An antibody against this site on the DUF2922 domain-containing protein from Natranaerobiales faced two kinds of chemistry at once. Acidic side chains, which are costly to pull out of water without a partner, lay beside a helical surface rich in greasy ones.

Target sequence: MVREYLQMIFKNANDGNFTLTIYDPREDITEEEVDGVMDEILASGVFVTPGGELKSKAAARIVTREVNTVVEY

Starting antibody Fv: VH: QITLKESGPTLVKPTQTLTLTCTFSGFSLSKSSPKASWIRQPPGKALEWLASISRKDNKYNNPSLKSRLTVTKDTSKNQVVLTMTNMDPVDTATYYCARAVGGSLLGHSFDVWGQGTLVTVSS VL: DIQMTQSPSSLSTSVGDRVTITCRASQGIFYGLAWYQQKPGKAPKLLIYAASKLQSGVASRFSGSGSGTDFTFTISSLQPEDVATYFCQQEFEGQFTFGQGTKLEIK

In silico complex, binder last:
Amino acid sequence: MVREYLQMIFKNANDGNFTLTIYDPREDITEEEVDGVMDEILASGVFVTPGGELKSKAAARIVTREVNTVVEY
Amino acid sequence: QITLKESGPTLVKPTQTLTLTCTFSGFSLSKSSPKASWIRQPPGKALEWLASISRKDNKYNNPSLKSRLTVTKDTSKNQVVLTMTNMDPVDTATYYCARAVGGSLLGHSFDVWGQGTLVTVSS
Amino acid sequence: DIQMTQSPSSLSTSVGDRVTITCRASQGIFYGLAWYQQKPGKAPKLLIYAASKLQSGVASRFSGSGSGTDFTFTISSLQPEDVATYFCQQEFEGQFTFGQGTKLEIK
């Protein structure tokens, strides 16, 4: 089983991490496209976390998780 | 043009298993495999998402229906298949297949729908 | 679980009028909302994606706005062919939820 995620990671006012996770991202996403969407999220102010509103972009990651079962009981 | 068409039985008895097939035309699942979903609509009622299968064969089921649902892909036949167990009269609905696209990075929407097939569950 | 609450459930108005339909999410979603039109006996048709982006081939009188929890769908000037049921849709963690629908009729 292979799963793919786009993680958009932000810093909140308390410098903690807040992660938005998109399942099954498009194969053709670009750095420019992701960076632009993250800027829109910051500017929108729609997310307020326990550590305050989002203040900056920390990272964006494509995460691929693969599970190969060796044996099942 | 990409089109989707649902096929399968239109009448099912309570407790039986429903199997529906969504056939893609104008597009090859063996070359690219879009995210596909099954959605139902009881007569005069709201749409209910049932299950999805991603291009990487990740499967998502509506948790309210638990293990009743299985979605699979058959790329050799250009088809996506839904299996729903233990059918009940409350499951009477029009069943749609639809293609999900991520036109934005923030989620999927359904840009192509099949015409739908009415499945009646009755003794 | 994100639930979508759509209002009103039905609406009757005149040709040329401005129509407004709302969806509220039970928790914050960003722009991940779509709007559909469904005419009797037909499959749904995608009108708006990403809260505000017009699907290709859709008339410009249709628009969407909002973010967070409150989203609005607007028909700027109602036409006779716009008689249909309208509903919203979101996706969270690979799961989809639709609003209950708004039946739009002409007086």

All structures and outcomes here were predicted by a model, and none was tested experimentally. Antibody residues carry H: or L: for the heavy or light chain and are numbered sequentially along each, while target residues have no prefix. Each mutant was built on, and compared with, the best design so far.

## Mutant 1: CDR-H2 and CDR-L3

H:K56->Y / H:N58->L / L:E93->W made the antibody far less likely to bind, by the model. Originally, H:K56 formed a salt bridge with E27, H:N58 hydrogen-bonded to the V2 backbone, and L:E93 rested against Y23. The mutant could not be placed reliably, so the cause remained unclear.

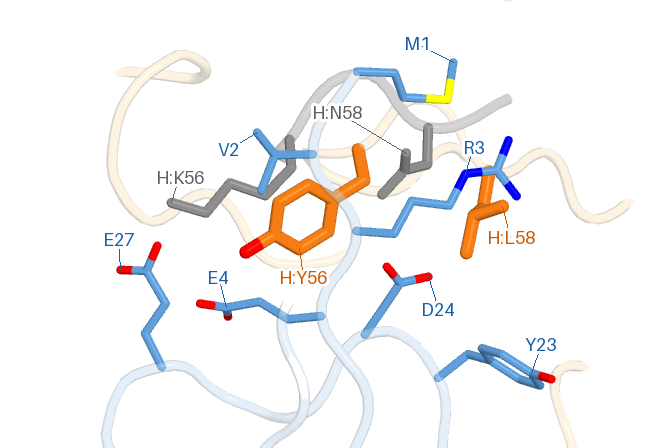
H:K56->Y / H:N58->L near V2, R3 and E27, with old side chains in gray, new ones in orange and target residues in blue. Throughout, dashed lines are the polar contacts of just the one model drawn; the text counts only contacts that most of the models share.

## Mutant 2: A glycine in CDR-H3

With H:G102->Q, the model judged binding more likely, and the mutation was kept. Glycine had only grazed R26, whereas glutamine lay against it and hydrogen-bonded with it through both side chain and backbone. That hold on the target's loop apparently outweighed the lost contact between H:S54 and D24.

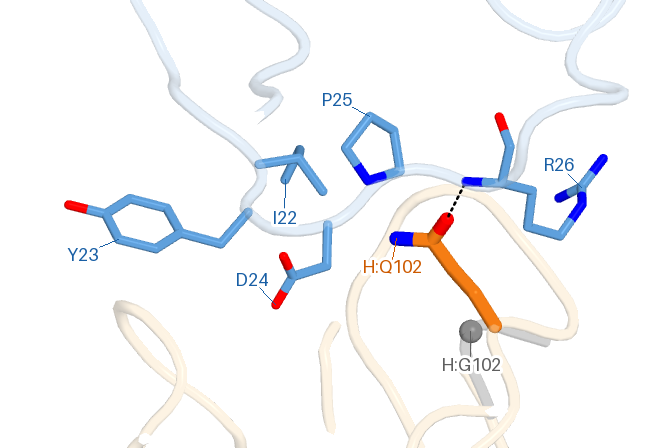
H:G102->Q beside the target segment from I22 to R26.

## Mutant 3: Moving an arginine

Predicted binding became far less likely after H:R55->T / H:N58->R / L:E93->F. Threonine gave up the salt bridges from H:R55 to E4 and E27, and the new arginine put its positive charge beside R3. Either could have hurt, while the phenylalanine preserved contact with Y23.

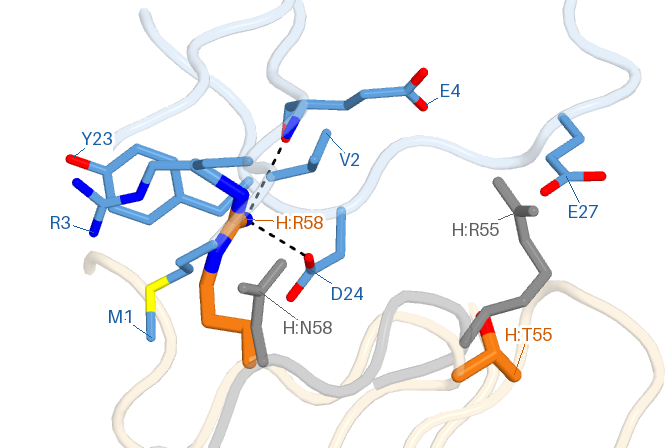
H:R55->T / H:N58->R near R3, E4 and E27.

## Mutant 4: Changes in both chains

H:K56->N / L:Y31->N / L:F96->Y raised the modelled likelihood of binding, and all three were carried forward. The lysine had by now only brushed the target, but asparagine hydrogen-bonded to E4. Elsewhere, H:L106 gained contact with I22, and L:F30 with E40. Neither mutated light-chain position touched the target steadily, although indirect contributions could not be excluded.

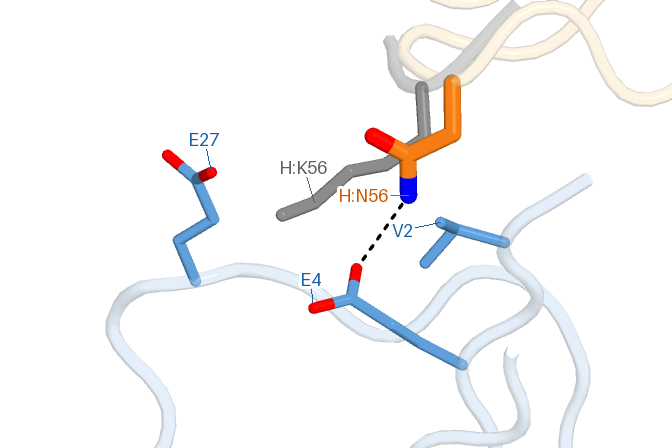
H:K56->N with V2, E4 and E27.

## Mutant 5: Two tyrosines and a glycine

The model rated H:R55->Y / H:S104->Y / H:L105->G less likely to bind. H:Y104 settled against E33, V37 and E40 on the helix and hydrogen-bonded to E40. However, the H:R55 salt bridges vanished, and glycine could not replace the leucine's packing against L6, I29, E33, V34 and V37. The gains seemingly fell short of the losses.

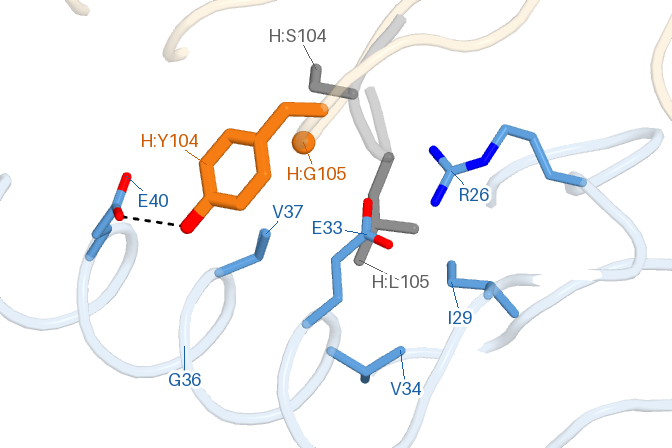
H:S104->Y / H:L105->G near E33, V34, V37 and E40.

## Mutant 6: Three separate loops

H:R55->H / H:H108->N / L:G28->W lowered the predicted chance of binding. Tryptophan found hydrophobic partners in I41, V46 and F47, but both mutated heavy-chain positions disengaged. Losing their bonds to E4, E27 and the D24 backbone probably cost more than the new packing returned.

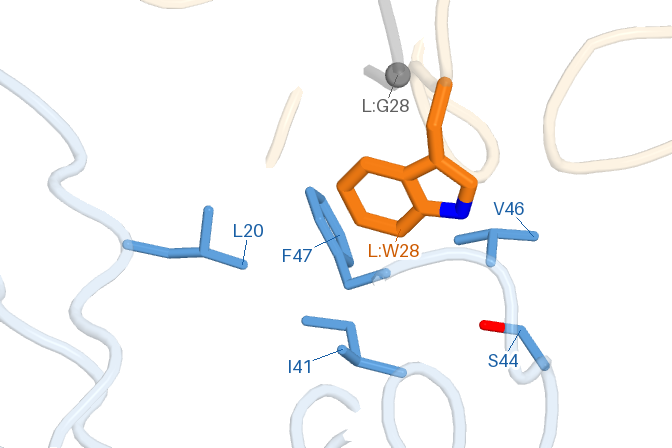
L:G28->W near I41, V46 and F47.

## Mutant 7: H:R55 alone

On its own, H:R55->Y left the design less likely to bind in the model. Tyrosine hydrogen-bonded to E4, whereas arginine had paired with both E4 and E27 and reached the P25 backbone. Neighbouring hydrogen bonds also rearranged. This suggested that the glutamates preferred a long, positive side chain to a neutral donor.

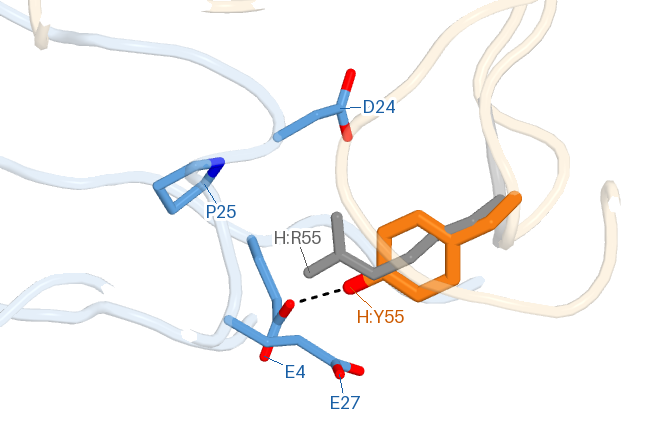
H:R55->Y with E4, P25 and E27.

## Mutant 8: H:L105 alone

H:L105->G made binding far less likely, according to the model. Leucine had filled the largely hydrophobic patch around I29, V34 and V37, while glycine merely skimmed V37. Neighbouring H:L106 picked up I29 and V37, but this was evidently a poor substitute for the missing side chain.

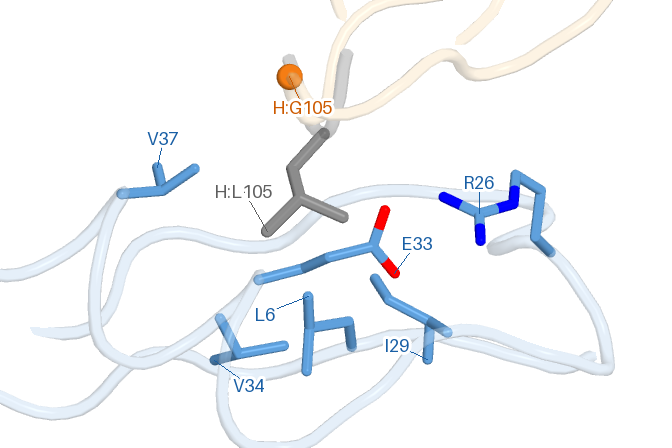
H:L105->G facing L6, I29, V34 and V37.

## Mutant 9: Around Y23 and D24

For H:K35->H / H:H108->Y / L:E93->T, the prediction was a lower likelihood of binding. Histidine, shorter than lysine and mostly neutral, lost the salt bridge to D24, and threonine let go of Y23. Tyrosine retained the bond to the D24 backbone, making the other two mutations the likelier causes.

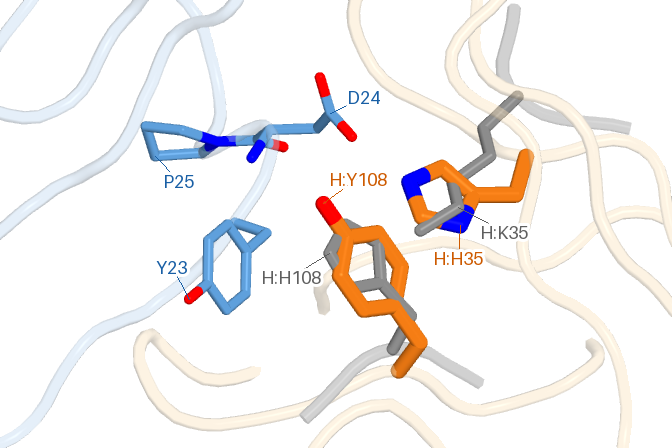
H:K35->H / H:H108->Y beside Y23, D24 and P25.

## Mutant 10: Aromatics and a methionine

H:R55->Y / H:G103->F / H:L105->M came out of the model far less likely to bind. Tyrosine again traded salt bridges for a hydrogen bond, phenylalanine hardly reached R26, and methionine kept the leucine's partners except L6. The contacts did not fully explain why the drop exceeded that of H:R55->Y alone.

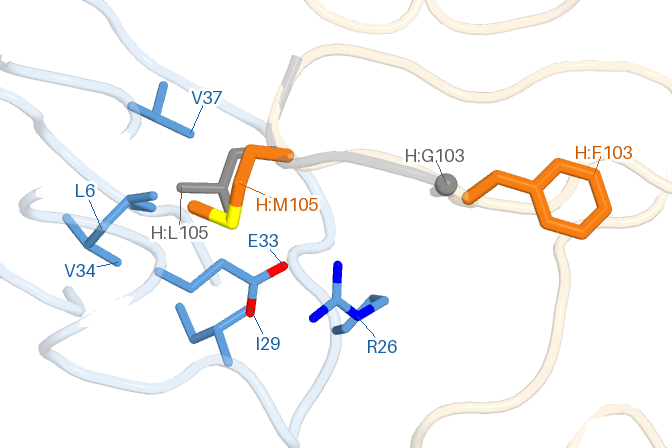
H:G103->F / H:L105->M near R26, I29 and V37.

## Mutant 11: CDR-H1 and CDR-H3

The computed chance of binding fell sharply with H:K35->V / H:S104->T / H:L105->Y. Valine touched D24 but could not balance its charge, and threonine made only glancing contacts. Tyrosine retained just V37 of the leucine's partners, perhaps because a flat ring fitted that patch poorly.

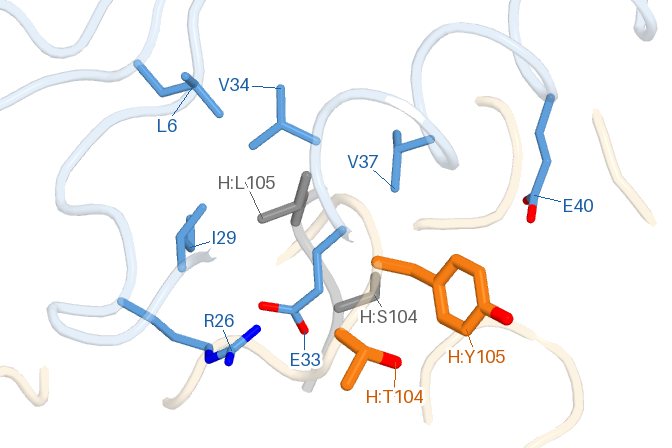
H:S104->T / H:L105->Y near R26, E33 and V37.

## Mutant 12: Two methionines and a tyrosine

After H:R55->M / H:G103->Y / L:E93->M, the model found binding much less likely. Neither new heavy-chain residue held on to the target, and L:M93 touched T21 instead of Y23. H:K31 formed a salt bridge to E4, apparently too little to offset losing those from H:R55 and, indirectly, H:K35.

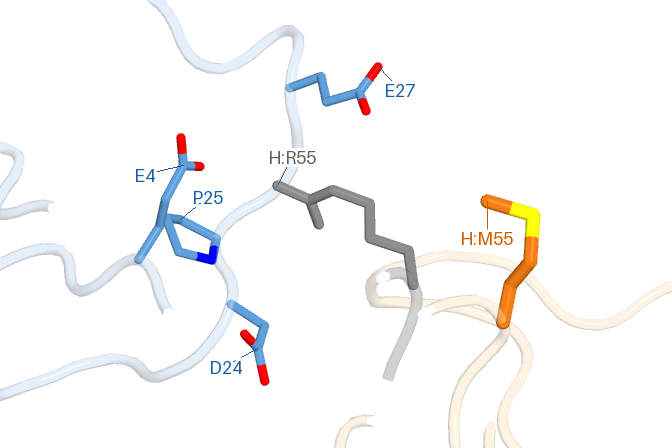
H:R55->M with E4, D24, P25 and E27.

## Mutant 13: Three nonpolar replacements

H:N58->L / H:L105->I / L:G94->M was predicted to be far less likely to bind. Isoleucine kept most of the leucine's packing, and methionine took over Y23 from L:E93. H:L58 lost the asparagine's bond to the V2 backbone, and the bonds from H:N56 to E4 and H:Y60 to D24 also disappeared. Disruption of this polar network was a plausible cause, though no mutation was isolated.

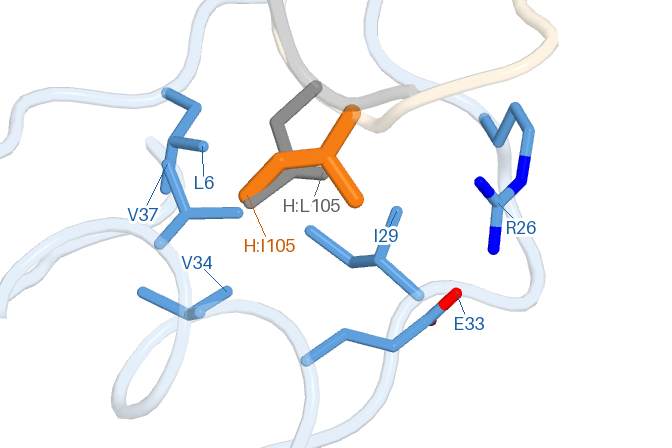
H:L105->I facing I29, E33, V34 and V37.

## Mutant 14: Residues along the Y23 to R26 stretch

With H:Y60->L / H:Q102->N / L:E93->F, the modelled likelihood of binding dropped steeply. H:Y60 had hydrogen-bonded to R3 and D24, which a leucine side chain cannot do, while H:Q102 had held R26 and L:E93 had leaned on Y23. No trustworthy arrangement of the complex emerged, leaving the new contacts unknown.

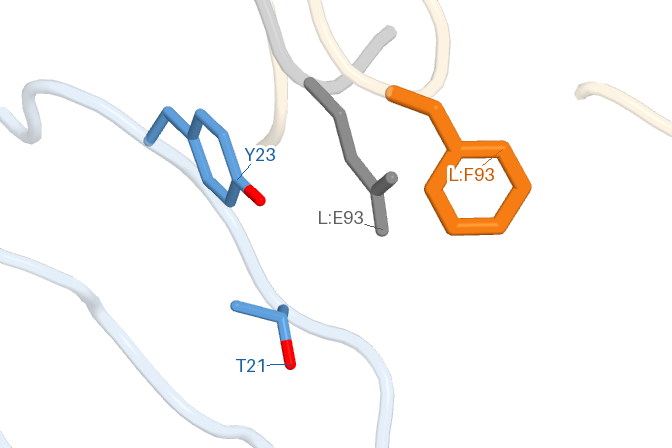
L:E93->F near T21 and Y23, laid onto the earlier design's pose.

## Mutant 15: CDR-H2 and CDR-L1

H:N56->R / H:N58->W / L:F30->Y left the antibody about as likely to bind, by the model, and was not kept. Arginine paired with E4 and made a backbone hydrogen bond to V2, tryptophan spread over M1, V2, R3, R65 and V67, and tyrosine hydrogen-bonded to E40. These gains may have been offset by losing the H:N58 hydrogen bond and the contact between H:L105 and E33.

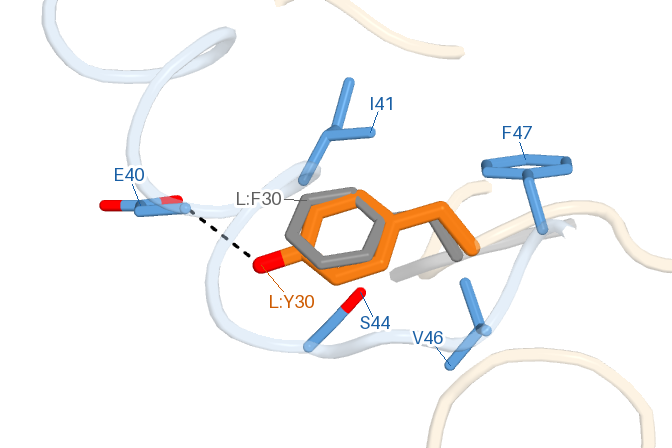
L:F30->Y near E40, I41, S44 and F47.

## Mutant 16: CDR-H1 and both third loops

The model found H:K35->R / H:Q102->Y / L:E93->Q more likely to bind, making it the best design so far. Arginine preserved the D24 salt bridge, and both it and the tyrosine hydrogen-bonded to the Y23 backbone. The tyrosine also lay across I22, P25 and R26, while glutamine stayed against Y23 and bonded to the T21 backbone.

Although H:H108 lost its bond to the D24 backbone, the mutations together seemed to satisfy more of the target's main chain. Removing a negative charge near an acidic target may also have helped.

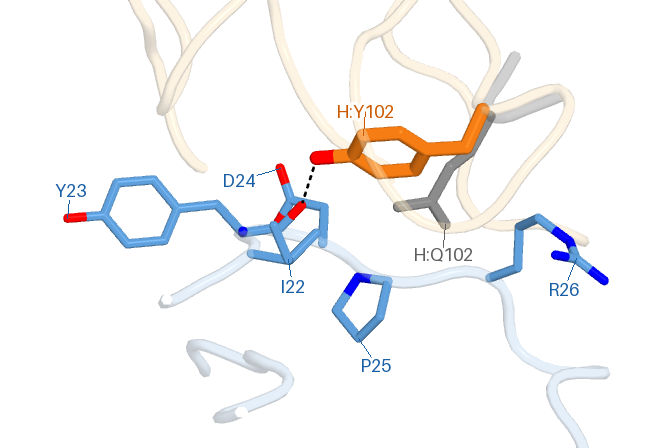
H:Q102->Y alongside I22, Y23, P25 and R26.

## Mutant 17: Proline, methionine and tyrosine

H:R35->P / H:N58->M / L:F30->Y made predicted binding far less likely. Proline abandoned D24 and the Y23 backbone, methionine lost the bond to V2, and H:Y102 slipped from I22 and Y23. L:Y30 again bonded to E40, and its earlier presence in a neutral mutant pointed toward the heavy-chain changes as the cause.

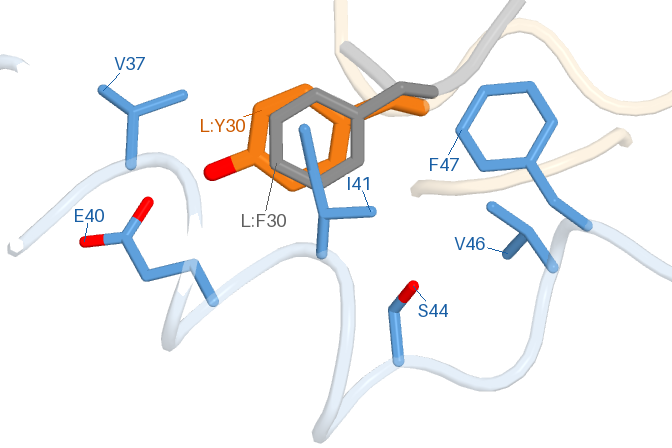
L:F30->Y with V37, E40, I41 and F47.

## The resulting design

Mutant 16 was the best overall, and far more likely to bind than the starting antibody, by the model. It carried H:K35->R / H:K56->N / H:G102->Y / L:Y31->N / L:E93->Q / L:F96->Y.

Final sequence: VH: QITLKESGPTLVKPTQTLTLTCTFSGFSLSKSSPRASWIRQPPGKALEWLASISRNDNKYNNPSLKSRLTVTKDTSKNQVVLTMTNMDPVDTATYYCARAVYGSLLGHSFDVWGQGTLVTVSS VL: DIQMTQSPSSLSTSVGDRVTITCRASQGIFNGLAWYQQKPGKAPKLLIYAASKLQSGVASRFSGSGSGTDFTFTISSLQPEDVATYFCQQEFQGQYTFGQGTKLEIK

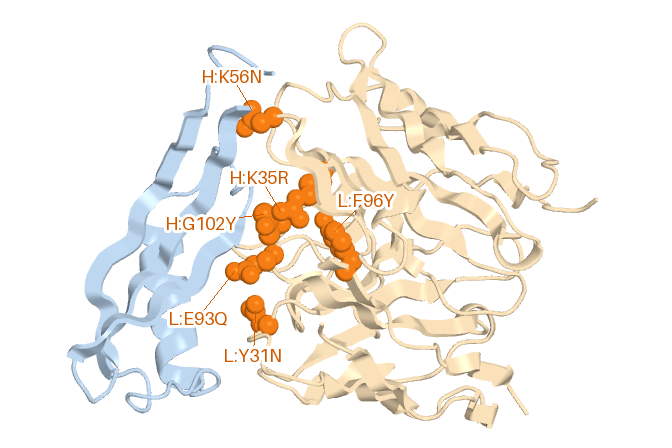
The final complex, with the target in pale blue, the antibody in pale orange and side chains that differ from the start as orange spheres.

The predictions favored positive side chains facing the target's acids: arginine at H:55 for E4 and E27, and arginine or lysine at H:35 for D24. They also favored leucine at H:105 against I29, V34 and V37, with an aromatic ring at L:30 covering I41 and F47. Single mutations supported the roles of H:R55 and H:L105, and the value of a hydrogen-bonding side chain at H:102. The other preferences were inferred from combinations.

Around these anchors, the preferred design bonded to the target's backbone through H:N58, H:Y102 and L:Q93, and to its acids through H:N56 and H:Y60. The changes to avoid were neutralizing H:35 or H:55, stripping the side chain from H:105, and probably placing a positive charge beside R3. In these predictions, extra hydrophobic bulk elsewhere never made up for a lost anchor.